# Reading an antibody interface on a bacterial E2 enzyme component, one mutation at a time

The target is the 2-oxoglutarate dehydrogenase E2 component (dihydrolipoamide succinyltransferase) from Actinomycetes.

Target sequence: MAEILEVKVPHSGSVENVEINEWLVEVGATVEVDQVLADVSTDKVDTELVSPHAGRIVRLLFGEGDEVAVGTVVALMVAASVSEAEAEEALQGYRHASAE

Starting antibody, heavy and light variable domains: VH: QVQLPESGPRLVKPSETLSLTCSVSGESISTSGILWTWIRQHPGKGLEWIGNINYRGRAFYSPSLKTRLTISIDTSKNQFYLRLNSATAADTAVYYCARLLPLDPDDPFSTYIMDVWGQGTTVTVSS VL: DIVMTQSPLSLPVTPGEPASISCRSSQSLLDYDGNNDLDWYLQKPGQSPQLLIYLASNRFSGVPDRFSGSGSGTYFTLKISRVEAEDVGVYYCMQSYKGPLTFGQGTKVEIK

Folding the sequences together gives this model.
């Protein structure tokens, strides 16, 4: 029914892991493409995790202080038009990519 | 076009705080994705990266200096600052500010370069 | 920390002749995108460092084409095809692959 959109830690340059310093959005927030979602740290700089999608945040999968590898799904979104009931149904059907 | 003059006292006594200002002109310090950086050059030892700060005030520090170091930013003045507590003679150096620019402005995880440097300011720590 | 080692540390040159500087890293600088995260800087007498080459081989804007960079992984070279008097100064390599950012010791190029 409704599509779950994944927000991943980007895999580019020499970054292997990030620490999530602070989420700047909450579950329920509507965001635009490239909107800042979190402050994160690499091994060289503090930088920002931005949204690859326009839509509404429905889950934050990691907390502040968590270290995550590149490619990890850290948040889930739906299109802004998706109702709360539709989002909840989609989340029940959602399967996270392989746990490995 | 973009310029990064450094300023501050040239002489600091041991145990006191070394404080410097970098004044950014030709660009807003509030530009997303750009990092503002301190580098120092020791007599006879070459260049050492100190740390950087983004427009939101998030600083990242060299591990060797982290316990004494504060980098801060004032976007209303278009300036960023270096404070190094408990100065010793080993902190005598020329201090530079530099712009740490992402090669892909659409990817905050991209590789960075230091494409613009300040003129440098000499700080001597001496009793 | 990634250690950057330059050779030679002192390079007397005659104008018009070629010059070559090498830089070794203690580990590979090749990143996920296929770039080598190594830059070259020149610090002319009395000046701040200026970027010459980024990502091992790309000339920065305004840098004359007599400067070229090459190498991959752990070994890199900066070449000047014909040295000019204005090329004197200290040349540094720097890695941006892994924090902390680290520089080579510098190579002082001077007219003999």
């Amino acid at each position: 029914m409704a599509e779950i959109l994944e927000v991943k830690v980007p895999h580019s340059g020499s970054v292997e892991n990030v620490e999530i310093n602070e989420w700047l959005v909450e579950v329920g927030a509507t965001v635009e493409v490239d909107q800042v979602l979190a402050d994160v740290s690499t091994d060289k700089v503090d930088t920002e995790l931005v949204s690859p999608h326009a839509g509404r945040i429905v889950r934050l999968l990691f907390g502040e202080g968590d270290e995550v590898a590149v490619g990890t799904v850290v948040a889930l979104m739906v299109a802004a038009s998706v109702s709360e009931a539709e989002a909840e149904e989609a989340l029940q059907g959602y399967r996270h990519a392989s746990a490995e | 076009q973009v310029q990064l003059p450094e300023s501050g006292p040239r002489l600091v006594k041991p145990s006191e705080t070394l404080s410097l200002t970098c004044s950014v002109s030709g660009e807003s310090i509030s530009t997303s994705g750009i990092l503002w950086t301190w580098i120092r050059q020791h007599p006879g030892k070459g260049l050492e990266w100190i740390g950087n700060i983004n427009y939101r005030g998030r600083a990242f520090y060299s591990p060797s200096l982290k316990t004494r170091l504060t980098i801060s930013i004032d976007t209303s003045k278009n300036q960023f600052y270096l404070r190094l507590n408990s100065a010793t003679a080993a902190d005598t150096a020329v201090y530079y500010c530099a712009r740490l620019l992402p090669l892909d402005p659409d990817d905050p995880f991209s590789t960075y370069i230091m494409d613009v440097w300040g003129q440098g300011t000499t700080v001597t720590v001496s009793s | 920390d990634i250690v950057m080692t330059q050779s030679p540390l002192s390079l007397p040159v005659t104008p018009g002749e070629p010059a070559s500087i090498s830089c070794r890293s203690s580990q590979s600088l090749l990143d996920y995108d296929g770039n080598n995260d190594l830059d070259w800087y020149l610090q002319k007498p009395g000046q701040s460092p200026q970027l010459l080459i980024y990502l091992a081989s790309n000339r920065f804007s305004g840098v004359p084409d007599r400067f070229s960079g090459s190498g991959s992984g752990t070994y890199f070279t900066l070449k000047i095809s014909r040295v000019e008097a204005e090329d004197v100064g200290v040349y540094y390599c720097m890695q941006s692959y892994k924090g902390p950012l680290t520089f080579g010791q510098g190579t002082k190029v001077e007219i003999k």

Everything below is computed, not measured: a model generates the interfaces, and the predicted effects on binding come from scoring them. HC and LC are the antibody's heavy and light chains, each numbered straight through from its first residue.

## The light chain's third loop

Trial 1. Can LC CDR3 take a large aromatic ring where it has no side chain at all? The mutations are LC Gly99Trp and, next to it, LC Lys98Asn.

Result: the variant is far less likely to bind, by the model, and the starting design stays the incumbent. Gly99 originally makes a backbone hydrogen bond to target Asp43, while Lys98 makes only slight contact with Asp43 and Lys44. In the variant the antibody sits elsewhere on the target, with Trp99 against Gly93 and Arg95 and Asn98 against His96. A likely reason is that bulky Trp does not fit in glycine's place, though the two mutations are not separated.

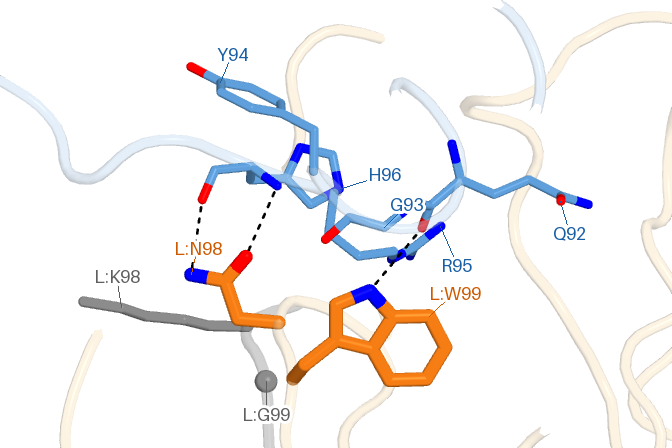
LC Gly99Trp and LC Lys98Asn near target residues Gln92 to His96, with the old side chains in gray, the new ones in orange, the target in blue, and the old binder laid onto the new pose. Throughout, dashed lines are the polar contacts of just the one model drawn; the description keeps to bonds found in a majority of the models.

## The heavy chain's second loop and its neighbors

Trial 2. What happens when the charge pattern of HC CDR2 is redrawn? HC Arg58Tyr removes a positive charge and HC Phe60Glu adds a negative one, alongside HC Pro108Ile in CDR3 and LC Ser96Tyr in the light chain's CDR3.

Result: binding becomes far less likely, by the model, so the incumbent is unchanged. Arg58 gives up salt bridges with target Glu22 and Asp39; Tyr58 keeps a hydrogen bond to Glu22 and packs against Asn21, Asp39 and Asp46. Phe60 had covered Thr42 through Asp46, but Glu60 touches only Val45 and Asp46. Ile108 and Tyr96 keep their backbone hydrogen bonds, to Thr47 and Lys44, and add some packing. The clearest suspect is Glu60, whose negative charge lies close to that of Asp46.

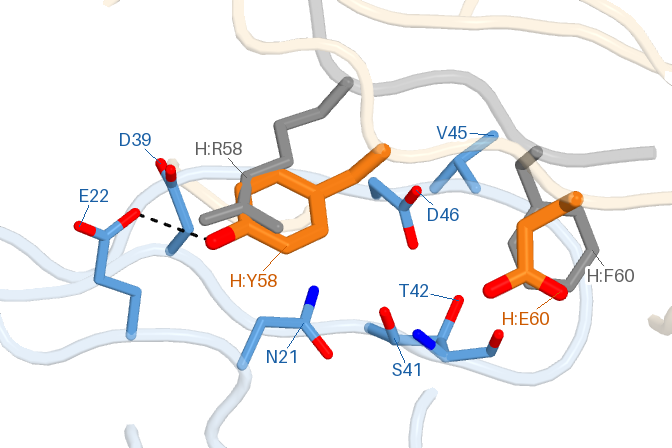
HC Phe60Glu and HC Arg58Tyr, shown with target residues including Glu22, Asp39 and Asp46.

Trial 3. Does a negative charge help in LC CDR3? The mutation is LC Ser96Asp, paired with HC Leu100Val, a small trim in HC CDR3.

Result: the model sees about the same likelihood of binding, and the incumbent stays. Position 96 keeps its backbone hydrogen bond to target Lys44, and Asp96 adds a salt bridge with that lysine. Leu100 only grazes Val45, and Val100 makes no steady contact. The new charge pairing is sensible chemistry, but here it brings no predicted gain.

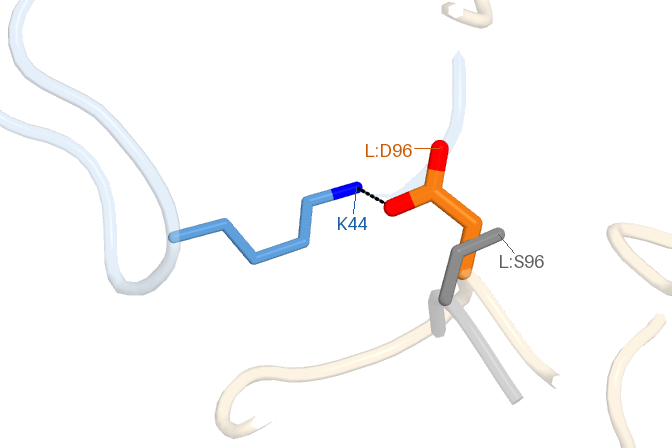
LC Ser96Asp beside target Lys44.

Trial 4. Can HC CDR2 trade aromatic surface for polarity? HC Tyr55Lys swaps a ring for a positive charge, and HC Phe60Tyr adds a hydroxyl to a ring.

Result: this pair is far less likely to bind, by the model, and is not carried forward. Tyr55 packs on target Glu48 and hydrogen-bonds to it; Lys55, despite its opposite charge, finds no steady partner. Tyr60 gains a hydrogen bond to the backbone of Asp43 but no longer packs on Thr42 or Asp46. Nearby, HC Asn52 loses its hydrogen bond to the backbone of Lys44. The lost contact with Glu48 may contribute, but the pair cannot be untangled.

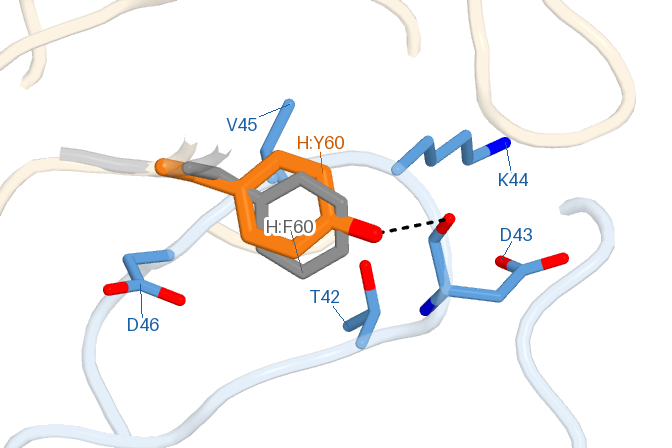
HC Phe60Tyr against target residues Thr42 to Asp46.

## The hydrophobic pocket and the light chain's first loop

Trial 5. How much do the larger side chains of the CDR3 loops matter? Four mutations go in together: HC Phe109Ile, LC Asp33Met, LC Tyr97Met and LC Leu101Phe.

Result: the model rates binding far less likely, and the incumbent holds. It also finds no arrangement of the complex it can trust, so the new contacts cannot be read. At stake are Phe109's packing on target Val9, Pro10, Val15, Val18 and Thr42, Asp33's hydrogen bond to the backbone of Gly13, Tyr97's contacts with Ser14 and Lys44, and Leu101's packing on Lys44. Losing the aromatic ring at 109 could hurt in such a greasy pocket, but with four changes at once that is only a possibility.

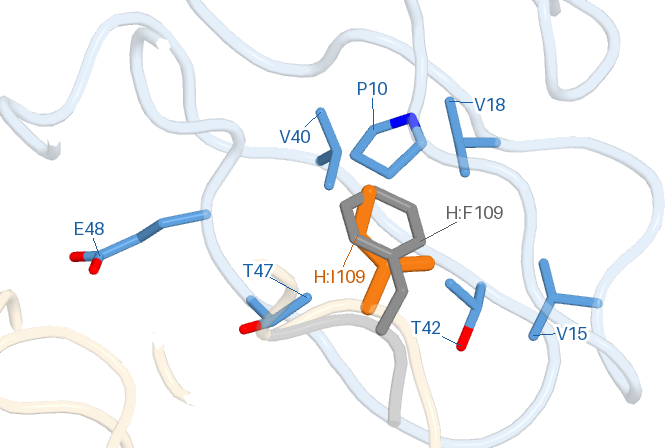
HC Phe109Ile, with target residues including Pro10, Val15 and Val18.

Trial 6. Is one extra carbon tolerated in an acidic side chain? LC Asp33Glu, in CDR1, keeps the charge and adds length, while HC Leu35Phe enlarges a hydrophobic residue in HC CDR1.

Result: far less likely to bind, by the model; the incumbent remains. Asp33 normally packs on target Ser12 and hydrogen-bonds to the backbone of Gly13, and Leu35 packs on Val45. The variant's pose is too uncertain to show what replaces them. Both new side chains are larger, so crowding is a fair guess at either site.

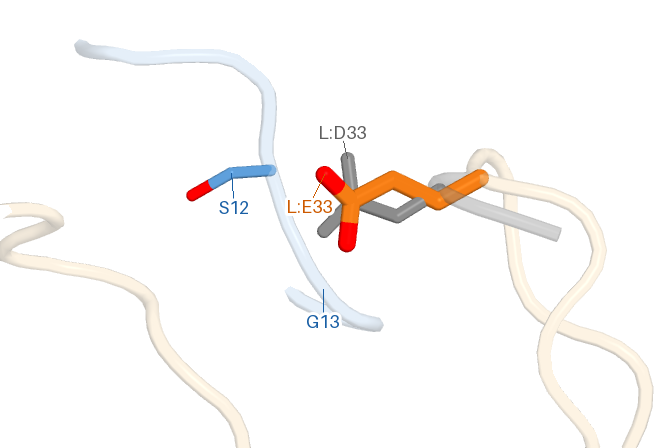
LC Asp33Glu near target Ser12 and Gly13, with the variant laid onto the earlier design's pose.

Trial 7. Can LC CDR3 accept a small acid and lose a hydrophobic side chain? The mutations are LC Gly99Asp and LC Leu101Ala.

Result: the prediction falls sharply, to far less likely to bind, and the incumbent stands. Gly99 sits at target Asp43 and Leu101 packs on Lys44, but the variant's own contacts cannot be placed reliably. An acid at 99 would put negative charge beside Asp43, a plausible problem, though the lost bulk at 101 may matter too.

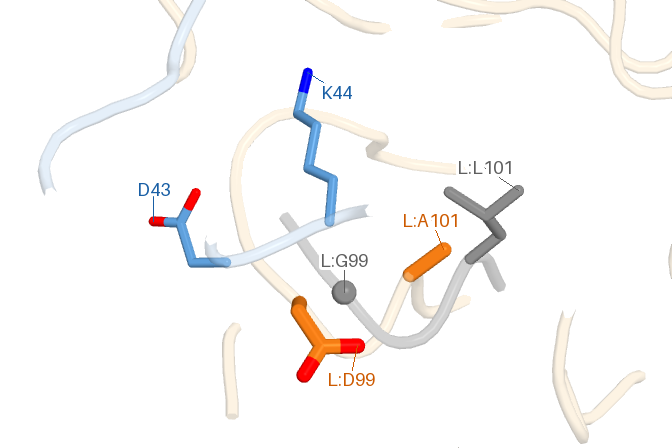
LC Gly99Asp and LC Leu101Ala near target Asp43 and Lys44.

Trial 8. Would histidine do the job of the acid in LC CDR1? LC Asp33His is tested with HC Ala59His in HC CDR2.

Result: again far less likely to bind, by the model, with no change of incumbent. Asp33's contacts with target Ser12 and Gly13 are at risk, whereas Ala59 merely brushes Asp46. No dependable pose emerges, so the contacts do not say which histidine does the harm.

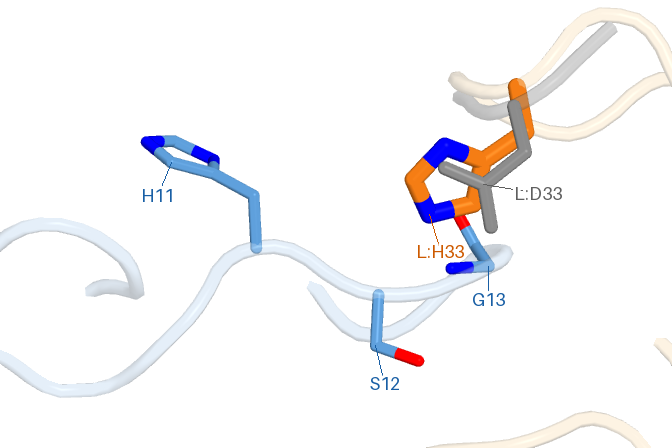
LC Asp33His beside target His11, Ser12 and Gly13.

Trial 9. What does a rigid residue do in LC CDR1? LC Asp31Pro is combined with HC Phe60Tyr in HC CDR2.

Result: the variant is far less likely to bind, by the model, and is dropped. Asp31 packs on target Gly13 and Ser14, and Phe60 packs along Thr42 to Asp46; neither replacement can be located with confidence. Proline can stiffen a loop, which may disturb CDR1, but Tyr60 remains an equally open explanation.

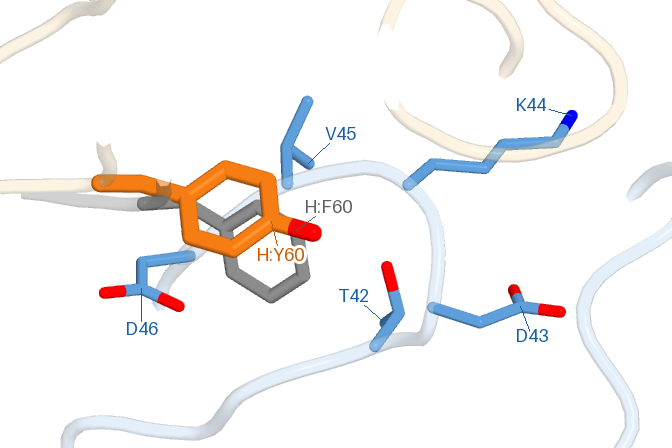
HC Phe60Tyr near target residues Thr42 to Asp46.

## The acidic strand and Lys44

Trial 10. Can HC CDR2 meet an acidic surface with polar, uncharged side chains? HC Arg58Tyr and HC Phe60Gln are joined by HC Leu100Glu in HC CDR3 and LC Ser96Asp in LC CDR3.

Result: this set is more likely to bind, by the model, and becomes the incumbent with all four mutations. Gln60 gives up packing on target Thr42 and Asp43 but hydrogen-bonds to Thr42's backbone and to Asp46, still packing on Lys44, Val45 and Asp46. Tyr58 loses Arg58's salt bridges yet hydrogen-bonds to Glu22, while the neighboring HC Arg56 gains a salt bridge with Glu22. Asp96 pairs with Lys44, and Glu100 makes no steady contact. Neutral, polar Gln60 plausibly suits the ground beside Asp46, but the gain belongs to the set.

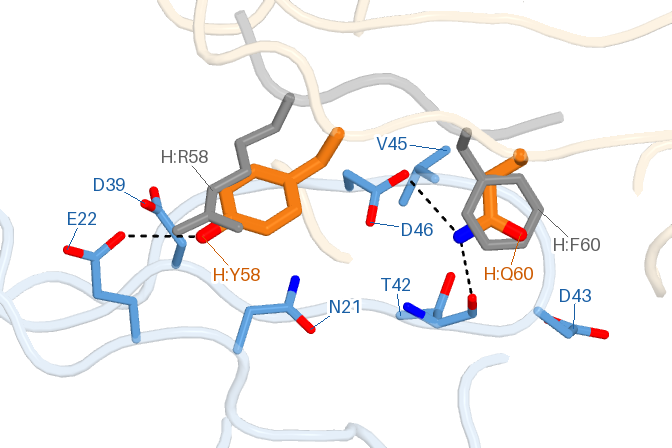
HC Phe60Gln and HC Arg58Tyr, with target residues including Glu22, Thr42 and Asp46.

Trial 11. Is the ring at HC 58 needed, or only its polarity? HC Tyr58Asn shrinks it, and HC Tyr112Val removes another ring in HC CDR3.

Result: binding is far less likely, by the model, so the incumbent is kept. Tyr58 packs on target Asn21, Asp39 and Asp46 and hydrogen-bonds to Glu22; Asn58 packs only on Asp46 and hydrogen-bonds to Asp39 instead. Tyr112 packs on Val45, and Val112 finds no steady contact. Losing aromatic surface at both positions probably hurts, in unknown proportions.

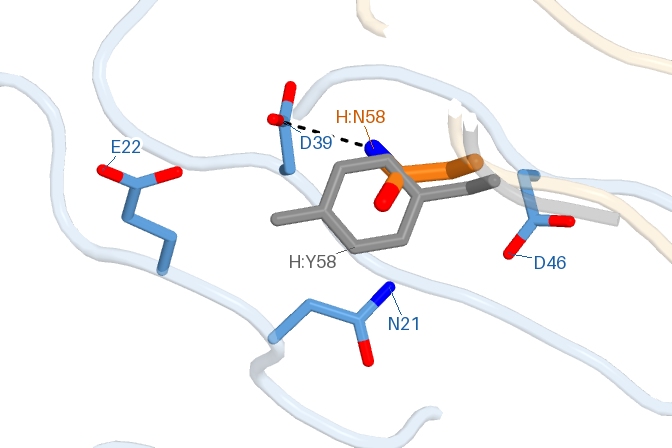
HC Tyr58Asn near target Asn21, Glu22, Asp39 and Asp46.

Trial 12. What if the acid facing the lysine turns greasy? LC Asp96Leu is made together with LC Asp31Ser in CDR1.

Result: far less likely to bind, by the model, and the incumbent is untouched. Asp96 forms a salt bridge with target Lys44 that leucine cannot make; Asp31 packs on Gly13 and Ser14. The lost charge pairing is a reasonable suspect, but the variant has no trustworthy pose and Ser31 shares the blame.

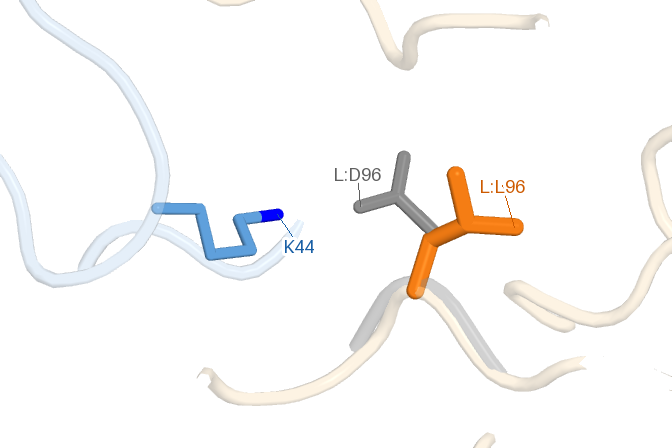
LC Asp96Leu beside target Lys44, with the variant laid onto the earlier design's pose.

Trial 13. Can four contact positions change at once? The mutations are HC Leu35His, HC Gln60Tyr, LC Asp31Thr and LC Gly99Glu.

Result: the model makes binding far less likely, and the incumbent stays in place. Leu35 packs on target Val45, Gln60 hydrogen-bonds around Thr42 and Asp46, Asp31 packs on Gly13 and Ser14, and Gly99 hydrogen-bonds through its backbone to Asp43. The replacements cannot be placed reliably. Glu99 would bring size and negative charge close to Asp43, one plausible fault among four changes.

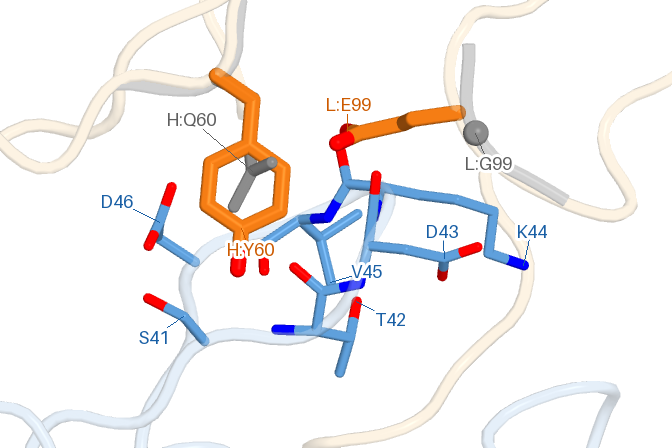
HC Gln60Tyr and LC Gly99Glu near target residues Ser41 to Asp46, with the variant laid onto the earlier design's pose.

## The edge around Glu48

Trial 14. Can two polar contacts at the rim be given up? HC Tyr55His alters CDR2, and HC Asp107Phe swaps an acid for a ring in HC CDR3.

Result: the pair is more likely to bind, by the model, and is the new incumbent, keeping the earlier four mutations. On the face of it contacts are lost: His55 only skims target Glu48, and Phe107 has no steady partner where Asp107 hydrogen-bonded to Ser12. But HC Arg56 moves its salt bridge from Glu22 to Glu48, and HC Asn54 gains a hydrogen bond to Asp39. That rearrangement may account for the gain, though the contacts do not prove it.

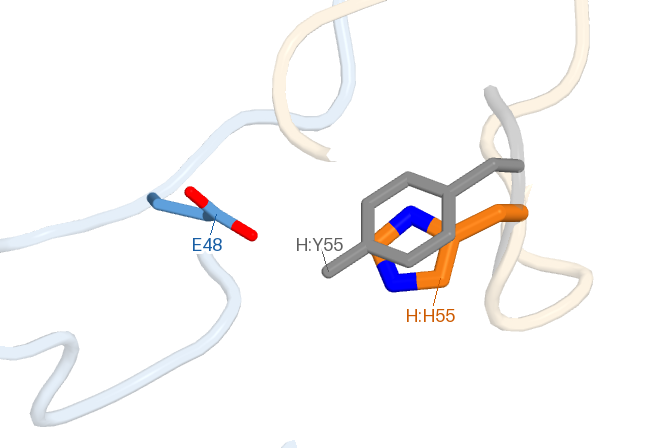
HC Tyr55His beside target Glu48.

Trial 15. Does the sign of the charge in HC CDR2 matter? HC Arg56Glu reverses it, and HC Asn54Thr changes a nearby polar residue.

Result: the variant is far less likely to bind, by the model, and the incumbent is retained. Arg56 holds salt bridges with target Asp39 and Glu48 and packs on Leu24; Glu56 has only its like charge near Glu48. Asn54 loses hydrogen bonds to Asp39 and to the backbone of Asp46, leaving Thr54 packed on Asp46. Charge repulsion is the likeliest main fault, with Thr54 a possible contributor.

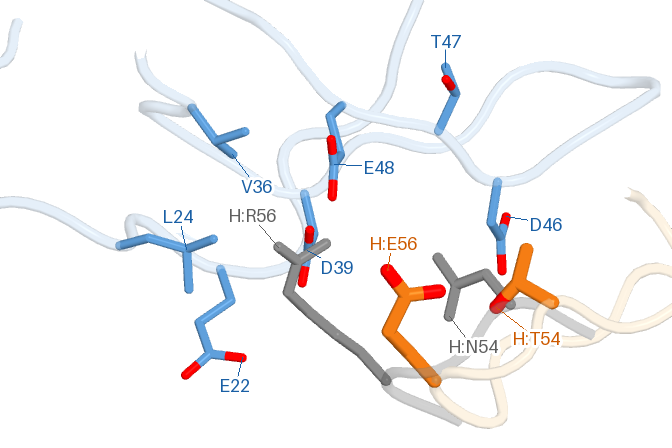
HC Arg56Glu and HC Asn54Thr, with target residues including Leu24, Asp39 and Glu48.

Trial 16. Can branched aliphatic side chains stand in for a polar one and an aromatic one? The mutations are HC Gln60Val and HC Phe109Ile.

Result: the change is less likely to bind, by the model, a plain loss rather than a large one, and the incumbent is kept. Val60 loses the side-chain hydrogen bonds to target Ser41, Asp46 and the backbone of Thr42, though its own backbone now bonds to Asp46. Ile109 leaves Val9 and Val18 but reaches Thr47 and Leu49. Valine's inability to replace glutamine's polar contacts is a likely factor, though Ile109 may add to the loss.

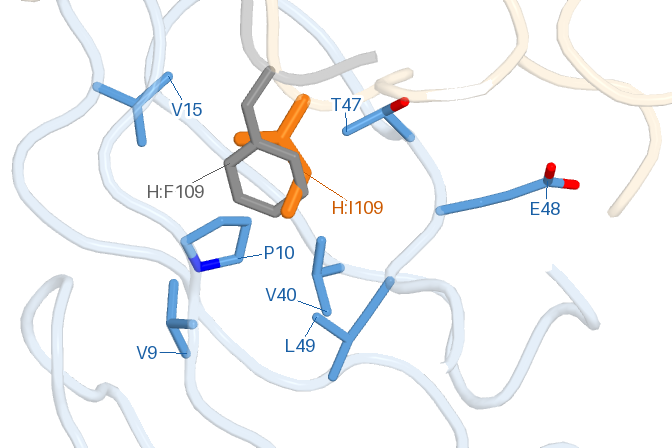
HC Phe109Ile, with target residues including Val9, Val15, Thr47 and Leu49.

## The best design

The overall best is the incumbent from Trial 14. It carries HC Tyr55His, Arg58Tyr, Phe60Gln, Leu100Glu and Asp107Phe, plus LC Ser96Asp, and is far more likely to bind than the starting design, by the model.

Final antibody, heavy and light variable domains: VH: QVQLPESGPRLVKPSETLSLTCSVSGESISTSGILWTWIRQHPGKGLEWIGNINHRGYAQYSPSLKTRLTISIDTSKNQFYLRLNSATAADTAVYYCARELPLDPDFPFSTYIMDVWGQGTTVTVSS VL: DIVMTQSPLSLPVTPGEPASISCRSSQSLLDYDGNNDLDWYLQKPGQSPQLLIYLASNRFSGVPDRFSGSGSGTYFTLKISRVEAEDVGVYYCMQDYKGPLTFGQGTKVEIK

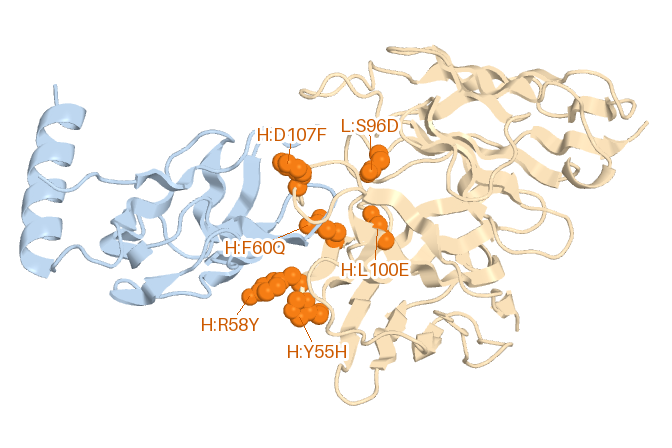
The whole final complex, with the target in pale blue, the binder in pale orange, and the side chains that differ from the start as orange spheres.

## What this target wants from a binder

The predictions favor a heavy-chain CDR2 that answers the target's acidic patch without adding acid. Position 56 wants a positive charge for Asp39 and Glu48. Position 58 does well with tyrosine, which packs and hydrogen-bonds, although tyrosine there also appears in a losing set. Position 60 looks best as neutral, polar glutamine: glutamate, tyrosine and valine all sit in losing variants, each with companions. At 55, histidine is accepted in a winning pair, while lysine is not in a losing one.

HC Phe109 fills a hydrophobic pocket lined by Val9, Pro10, Val15, Val18 and Val40, and both variants with isoleucine there lose. HC Leu35 and Tyr112, which pack on Val45, are also best left alone on present evidence.

On the light chain, an acid at 96 suits Lys44, though its benefit shows only within a winning set. Glycine at 99 is worth keeping, since tryptophan, aspartate and glutamate all accompany large losses. So do all the replacements tried at Asp31 and Asp33, beside Ser12 to Ser14, and at Leu101, against Lys44. Those changes were never tested alone, so treat them as cautions, not rules. Above all, avoid placing negative charge near Asp43, Asp46 or Glu48.